The target is a DUF1904 family protein from Lacrimispora sp.

Target sequence: MPRLVFKNIEKEDVKKFSLERVEELSRIIGCPQDWITFEYMENTVFNGGIDITKQSLYVEISWFKREQEIQDRLAAEIHSALDKQFGGAREITIIFYELEKENYYENGEHY

Starting nanobody, numbered sequentially along the chain: QVQLQESGGGLVQAGGSLRLSCAASGSLSGYPVTGWYRQAPGKQREFVAISYEEYIEYAGSVKGRFTISRDNAKNTVYLQMNSLEPEDTAVYYCNVNNRPDEYWGQGTQVTVSA

Predicted complex (target, then binder):
């Protein structure tokens, strides 16, 4: 249910992150581990014609929003874990997108 | 909307047991995830237990001492707490959720004296 999309990071690093972090993320969010998905997305980023893909790391999270305190804790845990995984060498941006029940269809029906 | 009310807290001596109940104002059939959390003074709310179908997980500090369960016929969630320690002193909150919605109880105080 929380859908995490990782951009500008290697597929194997996303797999590693998912294995190492799913338990703690599950505890912060208050959901079963198998509701959290970790998606790898190949991406290229330009700044004024310069390829800056390797300089930036994006985590985009689509979820049914919880309390702001929970969102802040989730962002902090993801940042801390990725920062440690890459030795502080990456600029990490985390963006949350709030899902609306009527816009989320599963098996042909929305919530 | 579901309203949750915890009960069963109180003062107990170390080594003792308490059973917390969390009564729902309506059916729990639409909320497959149930959980217990606790908050000690000056600390953040922390995870205690979660249950979803056959999946059950406990915080390491309570594993083997606490048991989460639910009774759908009575619309009630339970936390059996055995071998209580002073470090278990906190306000305990029950939580039920499905993917889009979550509901919290008001909390019940558990105090474990040495």
């Amino acid at each position: 249910m929380p859908r995490l999309v990782f951009k500008n990071i290697e597929k194997e690093d996303v797999k590693k992150f998912s294995l190492e972090r799913v338990e703690e993320l599950s505890r912060i969010i208050g959901c079963p581990q198998d509701w959290i998905t970790f998606e790898y997305m190949e991406n290229t980023v330009f700044n004024g014609g310069i390829d800056i893909t390797k300089q930036s790391l994006y985590v985009e999270i689509s979820w049914f929003k919880r309390e702001q305190e929970i969102q802040d804790r989730l962002a902090a845990e993801i940042h801390s874990a990725l920062d440690k995984q890459f030795g502080g060498a990456r600029e990490i941006t985390i963006i949350f997108y709030e899902l609306e029940k009527e816009n989320y269809y599963e098996n042909g029906e929305h919530y | 909307q579901v309203q949750l009310q915890e009960s069963g807290g109180g003062l107990v001596q170390a080594g003792g047991s308490l059973r917390l109940s969390c009564a729902a104002s309506g059916s729990l059939s639409g909320y497959p995830v149930t959980g217990w959390y606790r908050q000690a003074p000056g600390k953040q709310r922390e995870f205690v237990a979660i249950s979803y179908e056959e999946y059950i997980e406990y915080a390491g500090s309570v594993k083997g001492r606490f048991t989460i369960s639910r009774d759908n016929a009575k619309n009630t969630v339970y936390l059996q707490m055995n071998s209580l320690e002073p470090e278990d002193t906190a306000v305990y909150y029950c939580n039920v959720n499905n993917r889009p919605d979550e509901y919290w109880g008001q909390g019940t105080q558990v105090t474990v004296s040495a």

All structures and binding outcomes here are computational predictions, and none has been measured.

The first variant, R99P in CDR3, is expected to be a much weaker binder than the starting design. The binder's Arg99 lies against the target's Met1 and Trp35 and forms a salt bridge with its Glu106. Proline has no charge and, next to the binder's Pro100, may stiffen the loop too much. The variant cannot be placed reliably on the target, and the starting design remains the running best.

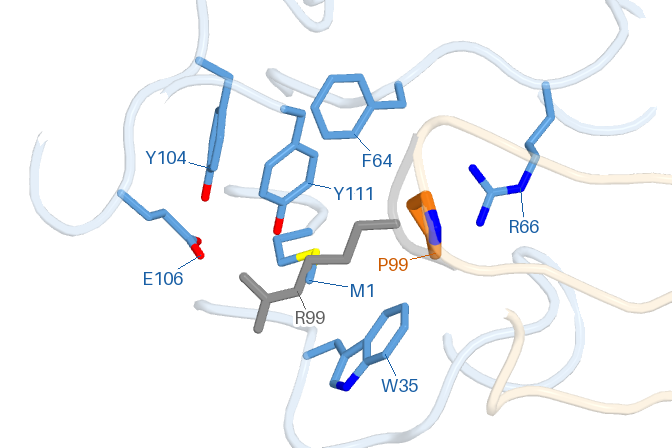
R99P near the target's Met1, Trp35 and Glu106, with the old side chain gray, the new one orange and target residues blue. The close-ups each come from a single predicted structure, whose polar contacts are dashed; only those that persist from model to model count as bonds in the text.

Combining Y58R, A59I and D101G gives what is expected to be a weaker binder. In CDR2, Tyr58 only grazes the target's Arg27 and Ala59 makes no lasting contact, while Asp101 in CDR3 pairs with the target's Lys101. Losing that salt bridge is a plausible cost, but the binding geometry is uncertain and the swaps cannot be separated.

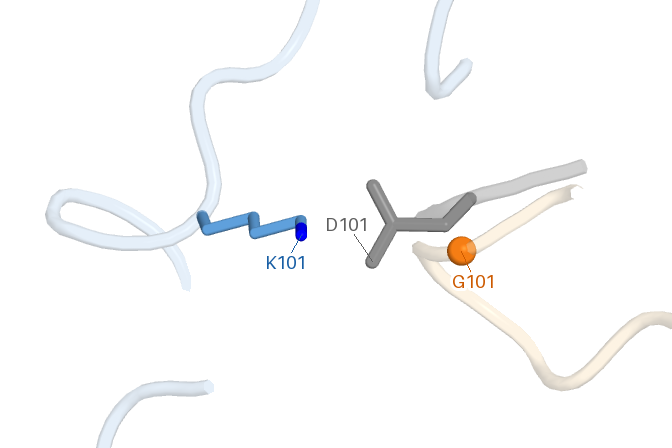
D101G beside the target's Lys101.

With Y52E, expected binding is about the same. Tyr52 in CDR2 rests on the target's Pro32 and Trp35, whereas glutamate keeps only Pro32 and brings a like charge near the target's Asp34. The binder's Tyr55 and Asn97 gain contacts with Pro32 and Trp35 respectively, which may compensate. The swap is not kept.

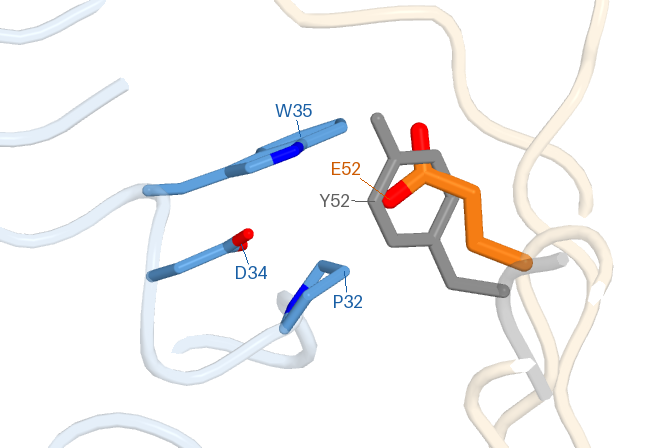
Y52E with the target's Pro32, Asp34 and Trp35.

A variant carrying I50V, N97I and P100Q is expected to be a far weaker binder. In the running best, Ile50 covers the target's Gly30 and Cys31, Asn97 hydrogen-bonds to that glycine's backbone, and Pro100 sits against the target's Phe64, Lys101 and Tyr111. The swaps shorten one nonpolar side chain, remove a hydrogen-bonding amide and put a polar group beside aromatic rings. Any could matter, and no dependable binding mode emerges.

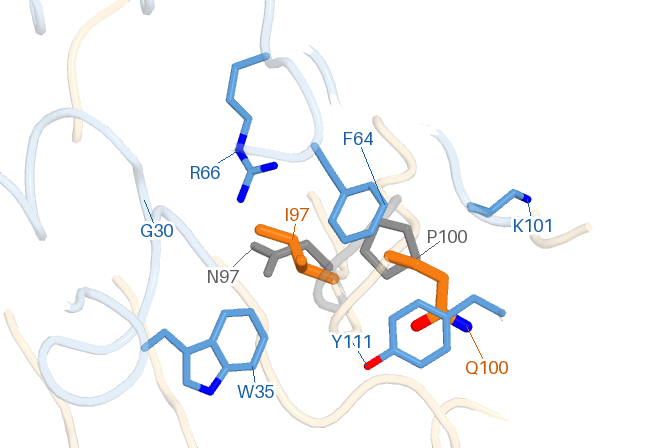
P100Q and N97I among the target's Gly30, Phe64, Arg66, Lys101 and Tyr111.

P100A alone is expected to make a stronger binder. Alanine retains proline's contacts with the target's Phe64, Lys101 and Tyr111. Elsewhere the binder's Asn97 gains a hydrogen bond to the target's Arg66 and framework Tyr37 gains one to the backbone of the target's Arg27, although Arg99 loses its salt bridge. Removing the proline ring may let CDR3 settle more comfortably. This variant becomes the running best.

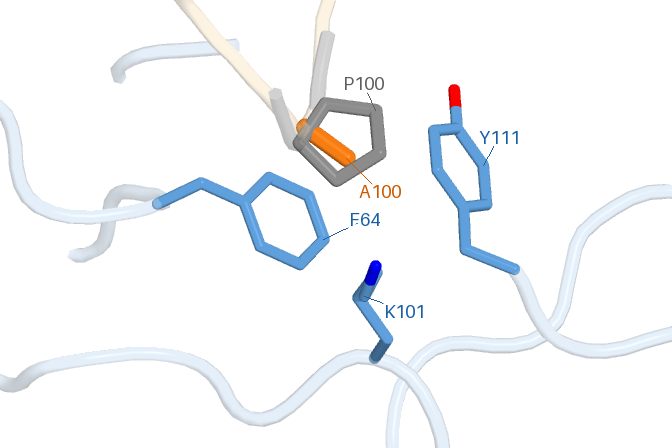
P100A against the target's Phe64, Lys101 and Tyr111.

Against this running best, N97T is expected to be a weaker binder. The binder's Asn97 hydrogen-bonds to both the Gly30 backbone and Arg66 of the target, while threonine hardly reaches either, probably because it is shorter. The bond from the binder's Tyr37 and contacts with the target's Glu67 also disappear.

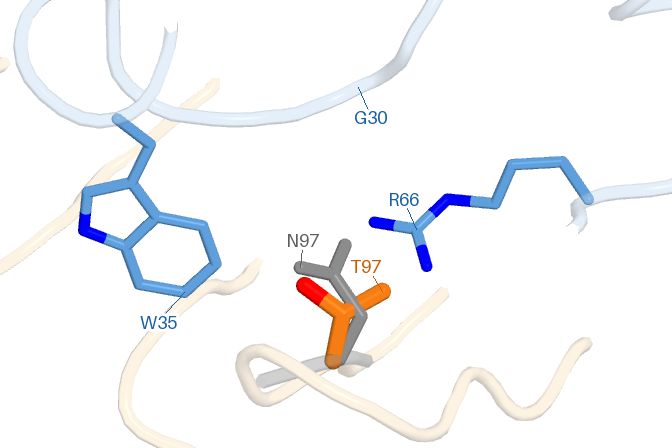
N97T near the target's Gly30, Trp35 and Arg66.

Together, I50V, N98F and D101R are expected to give a much weaker binder. The binder's Ile50 is trimmed where it meets the target's Gly30 and Cys31, and Asn98, which skims the target's Trp35 and Arg66, becomes bulky. Arginine at 101 would replace the salt bridge to the target's Lys101 with repulsion. These explanations are tentative, since the variant's placement is unresolved.

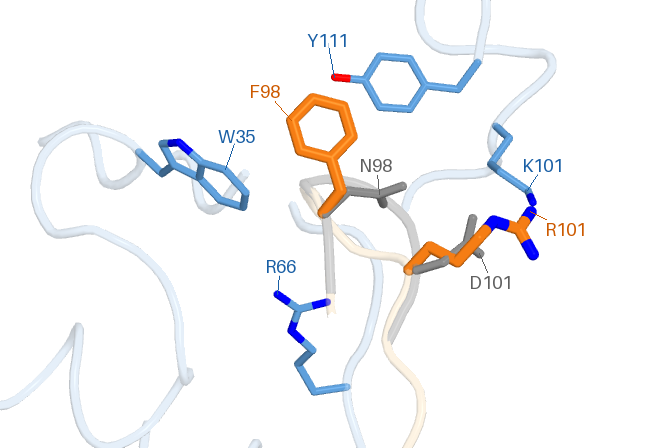
D101R and N98F laid onto the earlier design's pose, near the target's Trp35, Arg66 and Lys101.

The variant with Y55L, N98G and A100L is also expected to be a far weaker binder. Leucine at 55 loses tyrosine's hydrogen bond to the target's Gln33 and finds no lasting replacement. The binder's Gly98 remains marginal to the interface, and Leu100 touches the same target residues as alanine. Contacts with the target's Arg27, Arg66 and Glu67 thin out, suggesting a wider disturbance that cannot be assigned to one swap.

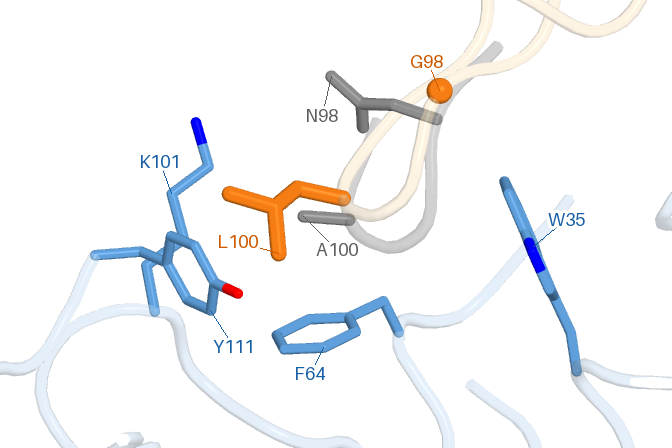
A100L and N98G with the target's Trp35, Phe64, Lys101 and Tyr111.

A much weaker binder is expected from Y52I, R99G and D101N. The binder's Tyr52 and Arg99 both touch the target's Trp35, and Arg99 also meets its Met1 and Tyr111. Glycine offers no side chain to cover that patch, and asparagine lacks the charge that pairs Asp101 with the target's Lys101. The losses may add up, though no trustworthy complex is obtained.

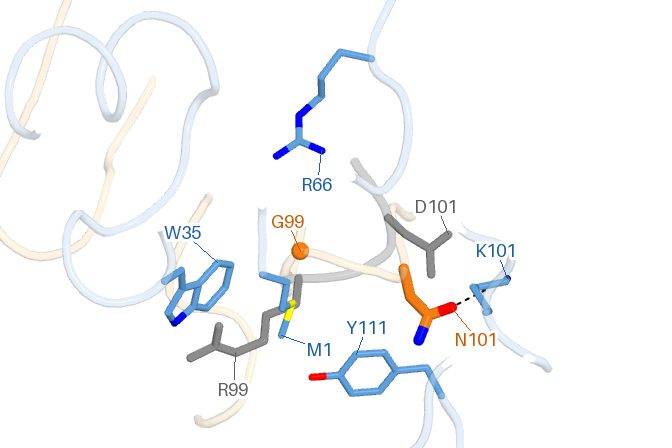
R99G and D101N near the target's Met1, Trp35, Lys101 and Tyr111.

A100V is expected to bind about as well as the running best. Valine meets the target's Phe64, Lys101 and Tyr111 just as alanine does, while the binder's Glu102 and Trp104 lose contact with the target's Glu67. The site seems to accept a little more bulk without rewarding it, and alanine stays.

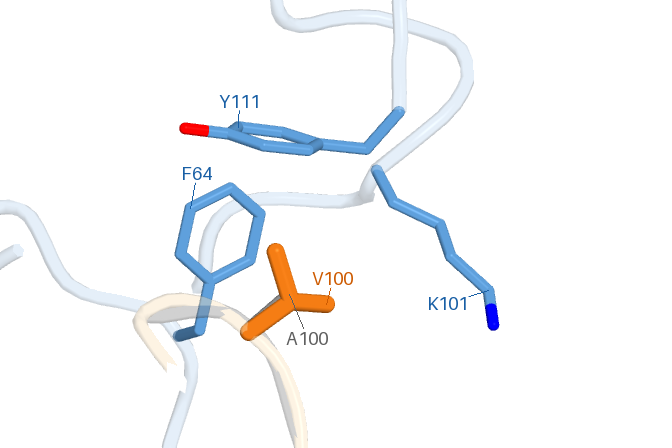
A100V against the target's Phe64, Lys101 and Tyr111.

N97M is expected to yield a weaker binder. Methionine leans on the target's Trp35 but gives up asparagine's hydrogen bonds to the target's Gly30 and Arg66. Framework Tyr37 and Arg45 also lose polar contacts, despite gains in CDR2. Taken with the threonine result, this suggests that the position needs a polar group of the right reach.

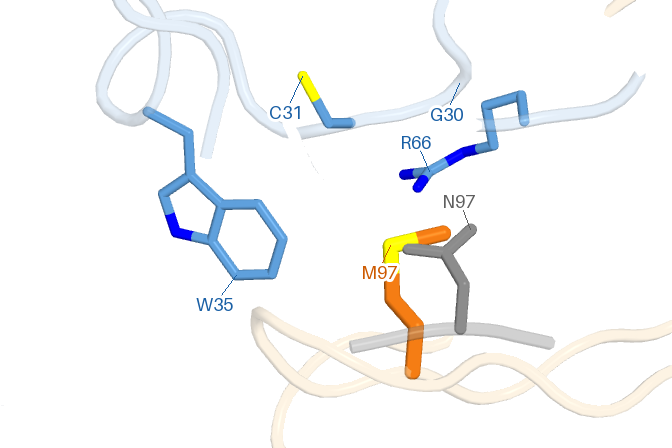
N97M near the target's Gly30, Trp35 and Arg66.

With E57D in CDR2, the nanobody is expected to be a stronger binder. Aspartate keeps the salt bridge to the target's Arg27 and is still near its like-charged Glu23, but no longer presses against either. The binder's Tyr58 gains a backbone hydrogen bond to that arginine, while contacts with the target's Glu67 are lost. The shorter acid may allow a better fit around the arginine, and it joins Ala100 in the running best.

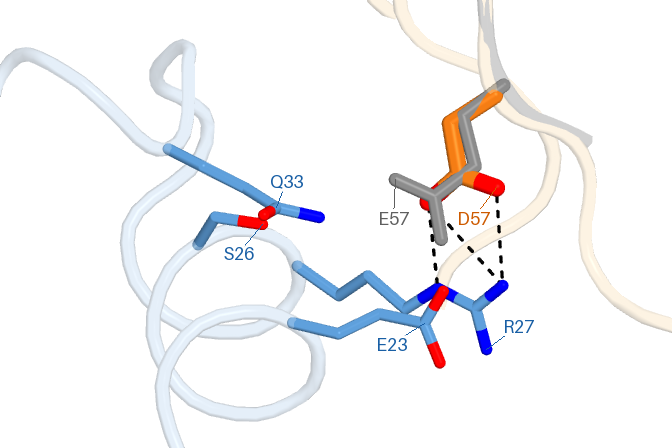
E57D beside the target's Glu23 and Arg27.

The combination of Y52A, R99P and E102D is expected to be a stronger binder. The binder's Ala52 leaves the target's Trp35 and just brushes its Pro32. Pro99 keeps arginine's contacts with the target's Met1, Trp35 and Tyr111 but loses a backbone hydrogen bond to Met1, and Asp102 touches the target's Arg66 without the former salt bridge. These losses do not explain the gain, and no single swap can be credited. R99P fared badly before, so context matters, perhaps because its neighbor is now alanine instead of proline. All three swaps enter the running best.

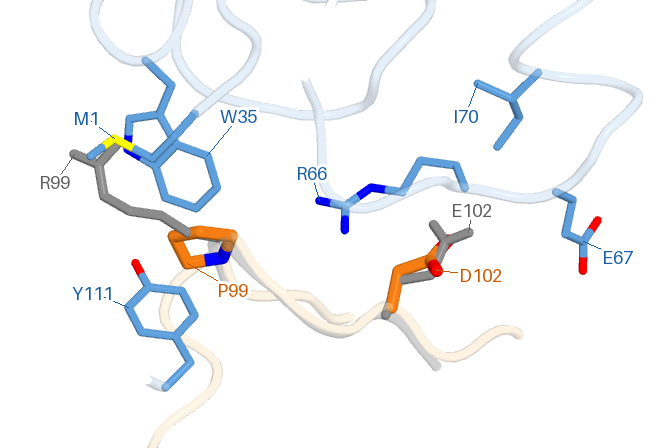
R99P and E102D with the target's Met1, Trp35, Arg66 and Tyr111.

T34S, E53P and E54G leave expected binding essentially unchanged. None of these CDR1 and CDR2 positions engages the target steadily before or after, which probably explains the tolerance. The swaps are not kept.

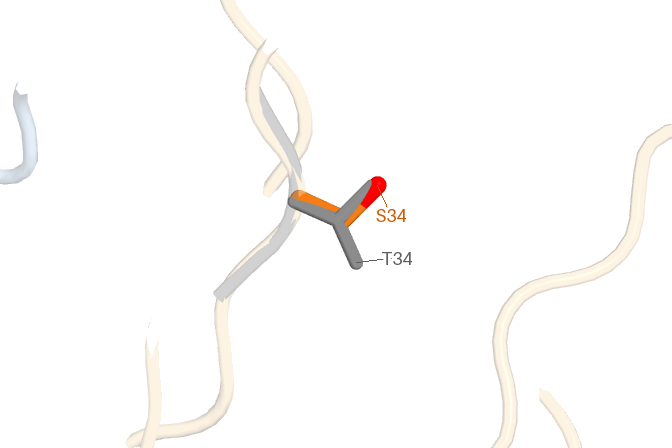
T34S, with no target residue close enough to be drawn.

V33F in CDR1 is expected to be a far weaker binder. Valine fits against the target's Pro32 and Trp35, whereas phenylalanine leaves Trp35 and extends over its Gly30 and Cys31. The binder's Ile50 loses those two residues, and Tyr55 loses the target's Gln33. The large ring appears to crowd out its neighbors.

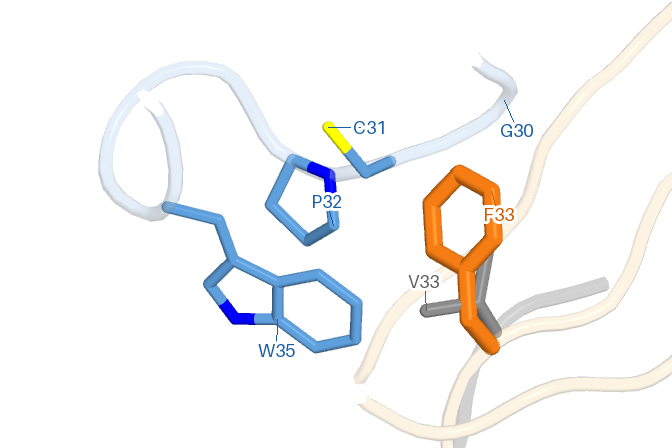
V33F against the target's Gly30, Cys31, Pro32 and Trp35.

The swaps V33Q, Y55T and D102Q are expected to produce a much weaker binder. Glutamine at 33 trades the target's Trp35 for its Cys31, which the binder's Ile50 loses. Threonine at 55 abandons tyrosine's contacts with the target's Pro32 and Gln33. The binder's Gln102 adds a hydrogen bond to the backbone of the target's Ile29, but this and other new contacts apparently cannot compensate. The pattern resembles V33F, although the individual effects are unknown.

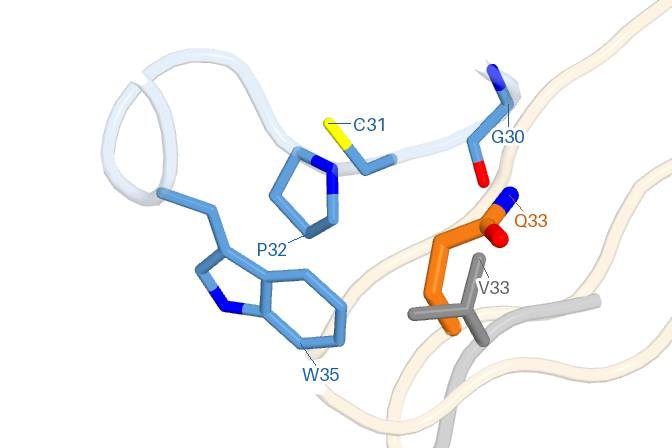
V33Q near the target's Gly30, Cys31, Pro32 and Trp35.

For G30N, E53P and E54G, a binder of similar strength is expected. All three binder positions stay without lasting target contacts. A new salt bridge from framework Arg45 to the target's Glu69 brings no evident benefit, and the running best stands.

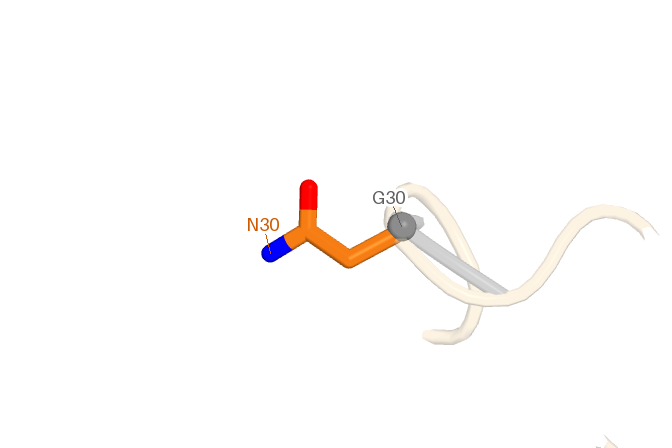
G30N, which has no target residue near enough to be shown.

A variant with I50F, D57E and P99I is expected to be a far weaker binder. The binder's Phe50 keeps the target's Cys31 but loses its Gly30, and Ile99 adds the target's Phe64 to proline's contacts. Glutamate at 57 retains its salt bridge, but the binder's Tyr58 loses its backbone bond to the target's Arg27, and Tyr55 disengages. Extra bulk may dislodge CDR2, though only position 57 has been varied alone.

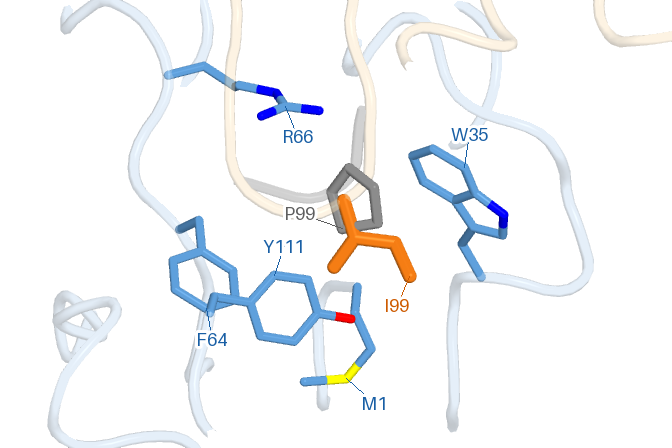
P99I with the target's Met1, Trp35, Phe64 and Tyr111.

N98G by itself is expected to be a much weaker binder. In the running best, the backbone of Asn98 hydrogen-bonds to the target's Arg66. With glycine that bond is lost, despite a few new contacts elsewhere. Because the bond comes from the backbone, the likely cause is a looser or reshaped CDR3.

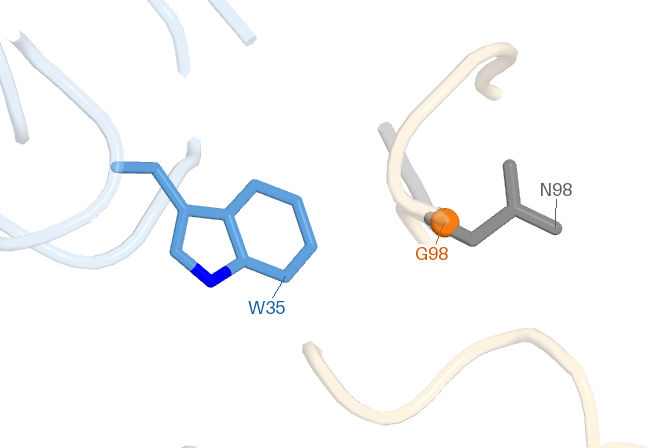
N98G near the target's Trp35.

The best design overall carries Y52A, E57D, R99P, P100A and E102D. It has a confidently predicted interface and is expected to be a much stronger binder than the starting nanobody.

Final sequence: QVQLQESGGGLVQAGGSLRLSCAASGSLSGYPVTGWYRQAPGKQREFVAISAEEYIDYAGSVKGRFTISRDNAKNTVYLQMNSLEPEDTAVYYCNVNNPADDYWGQGTQVTVSA

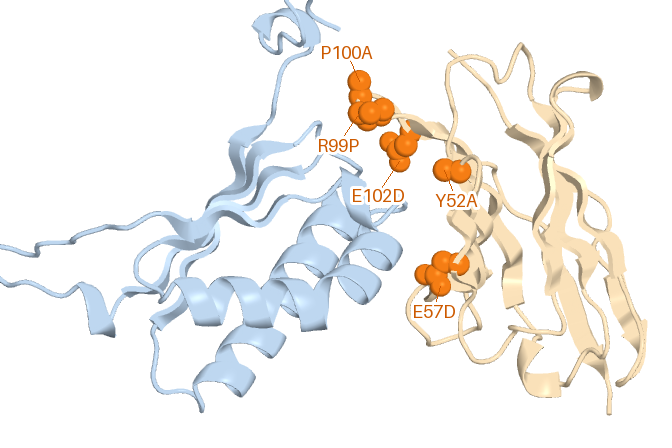
The whole final complex, with the target pale blue, the binder pale orange and side chains that differ from the start as orange spheres.

The predictions favor compact nonpolar side chains against this target. The binder's Val33 and Ile50 cover the target's Gly30 to Pro32 stretch, with Tyr55 against its Pro32 and Gln33. Alanine or valine at 100 suits the target's Phe64, Lys101 and Tyr111. Proline at 99 fits against the target's Met1 and Trp35, but is supported only alongside the other retained swaps.

The favored polar contacts are a short acid at 57 for the target's Arg27, Asn97 for its Gly30 backbone and Arg66, and Asn98 with its backbone bond to Arg66. Asp101 opposite the target's Lys101 also appears worth keeping, although it is never changed alone. Framework Tyr37, Arg45, Phe47 and Trp104 complete the interface, while binder positions 30, 34, 52, 53 and 54 tolerate the changes tried. The predictions argue against a bulky ring at 33, threonine or methionine at 97, glycine at 98, and consecutive prolines at 99 and 100.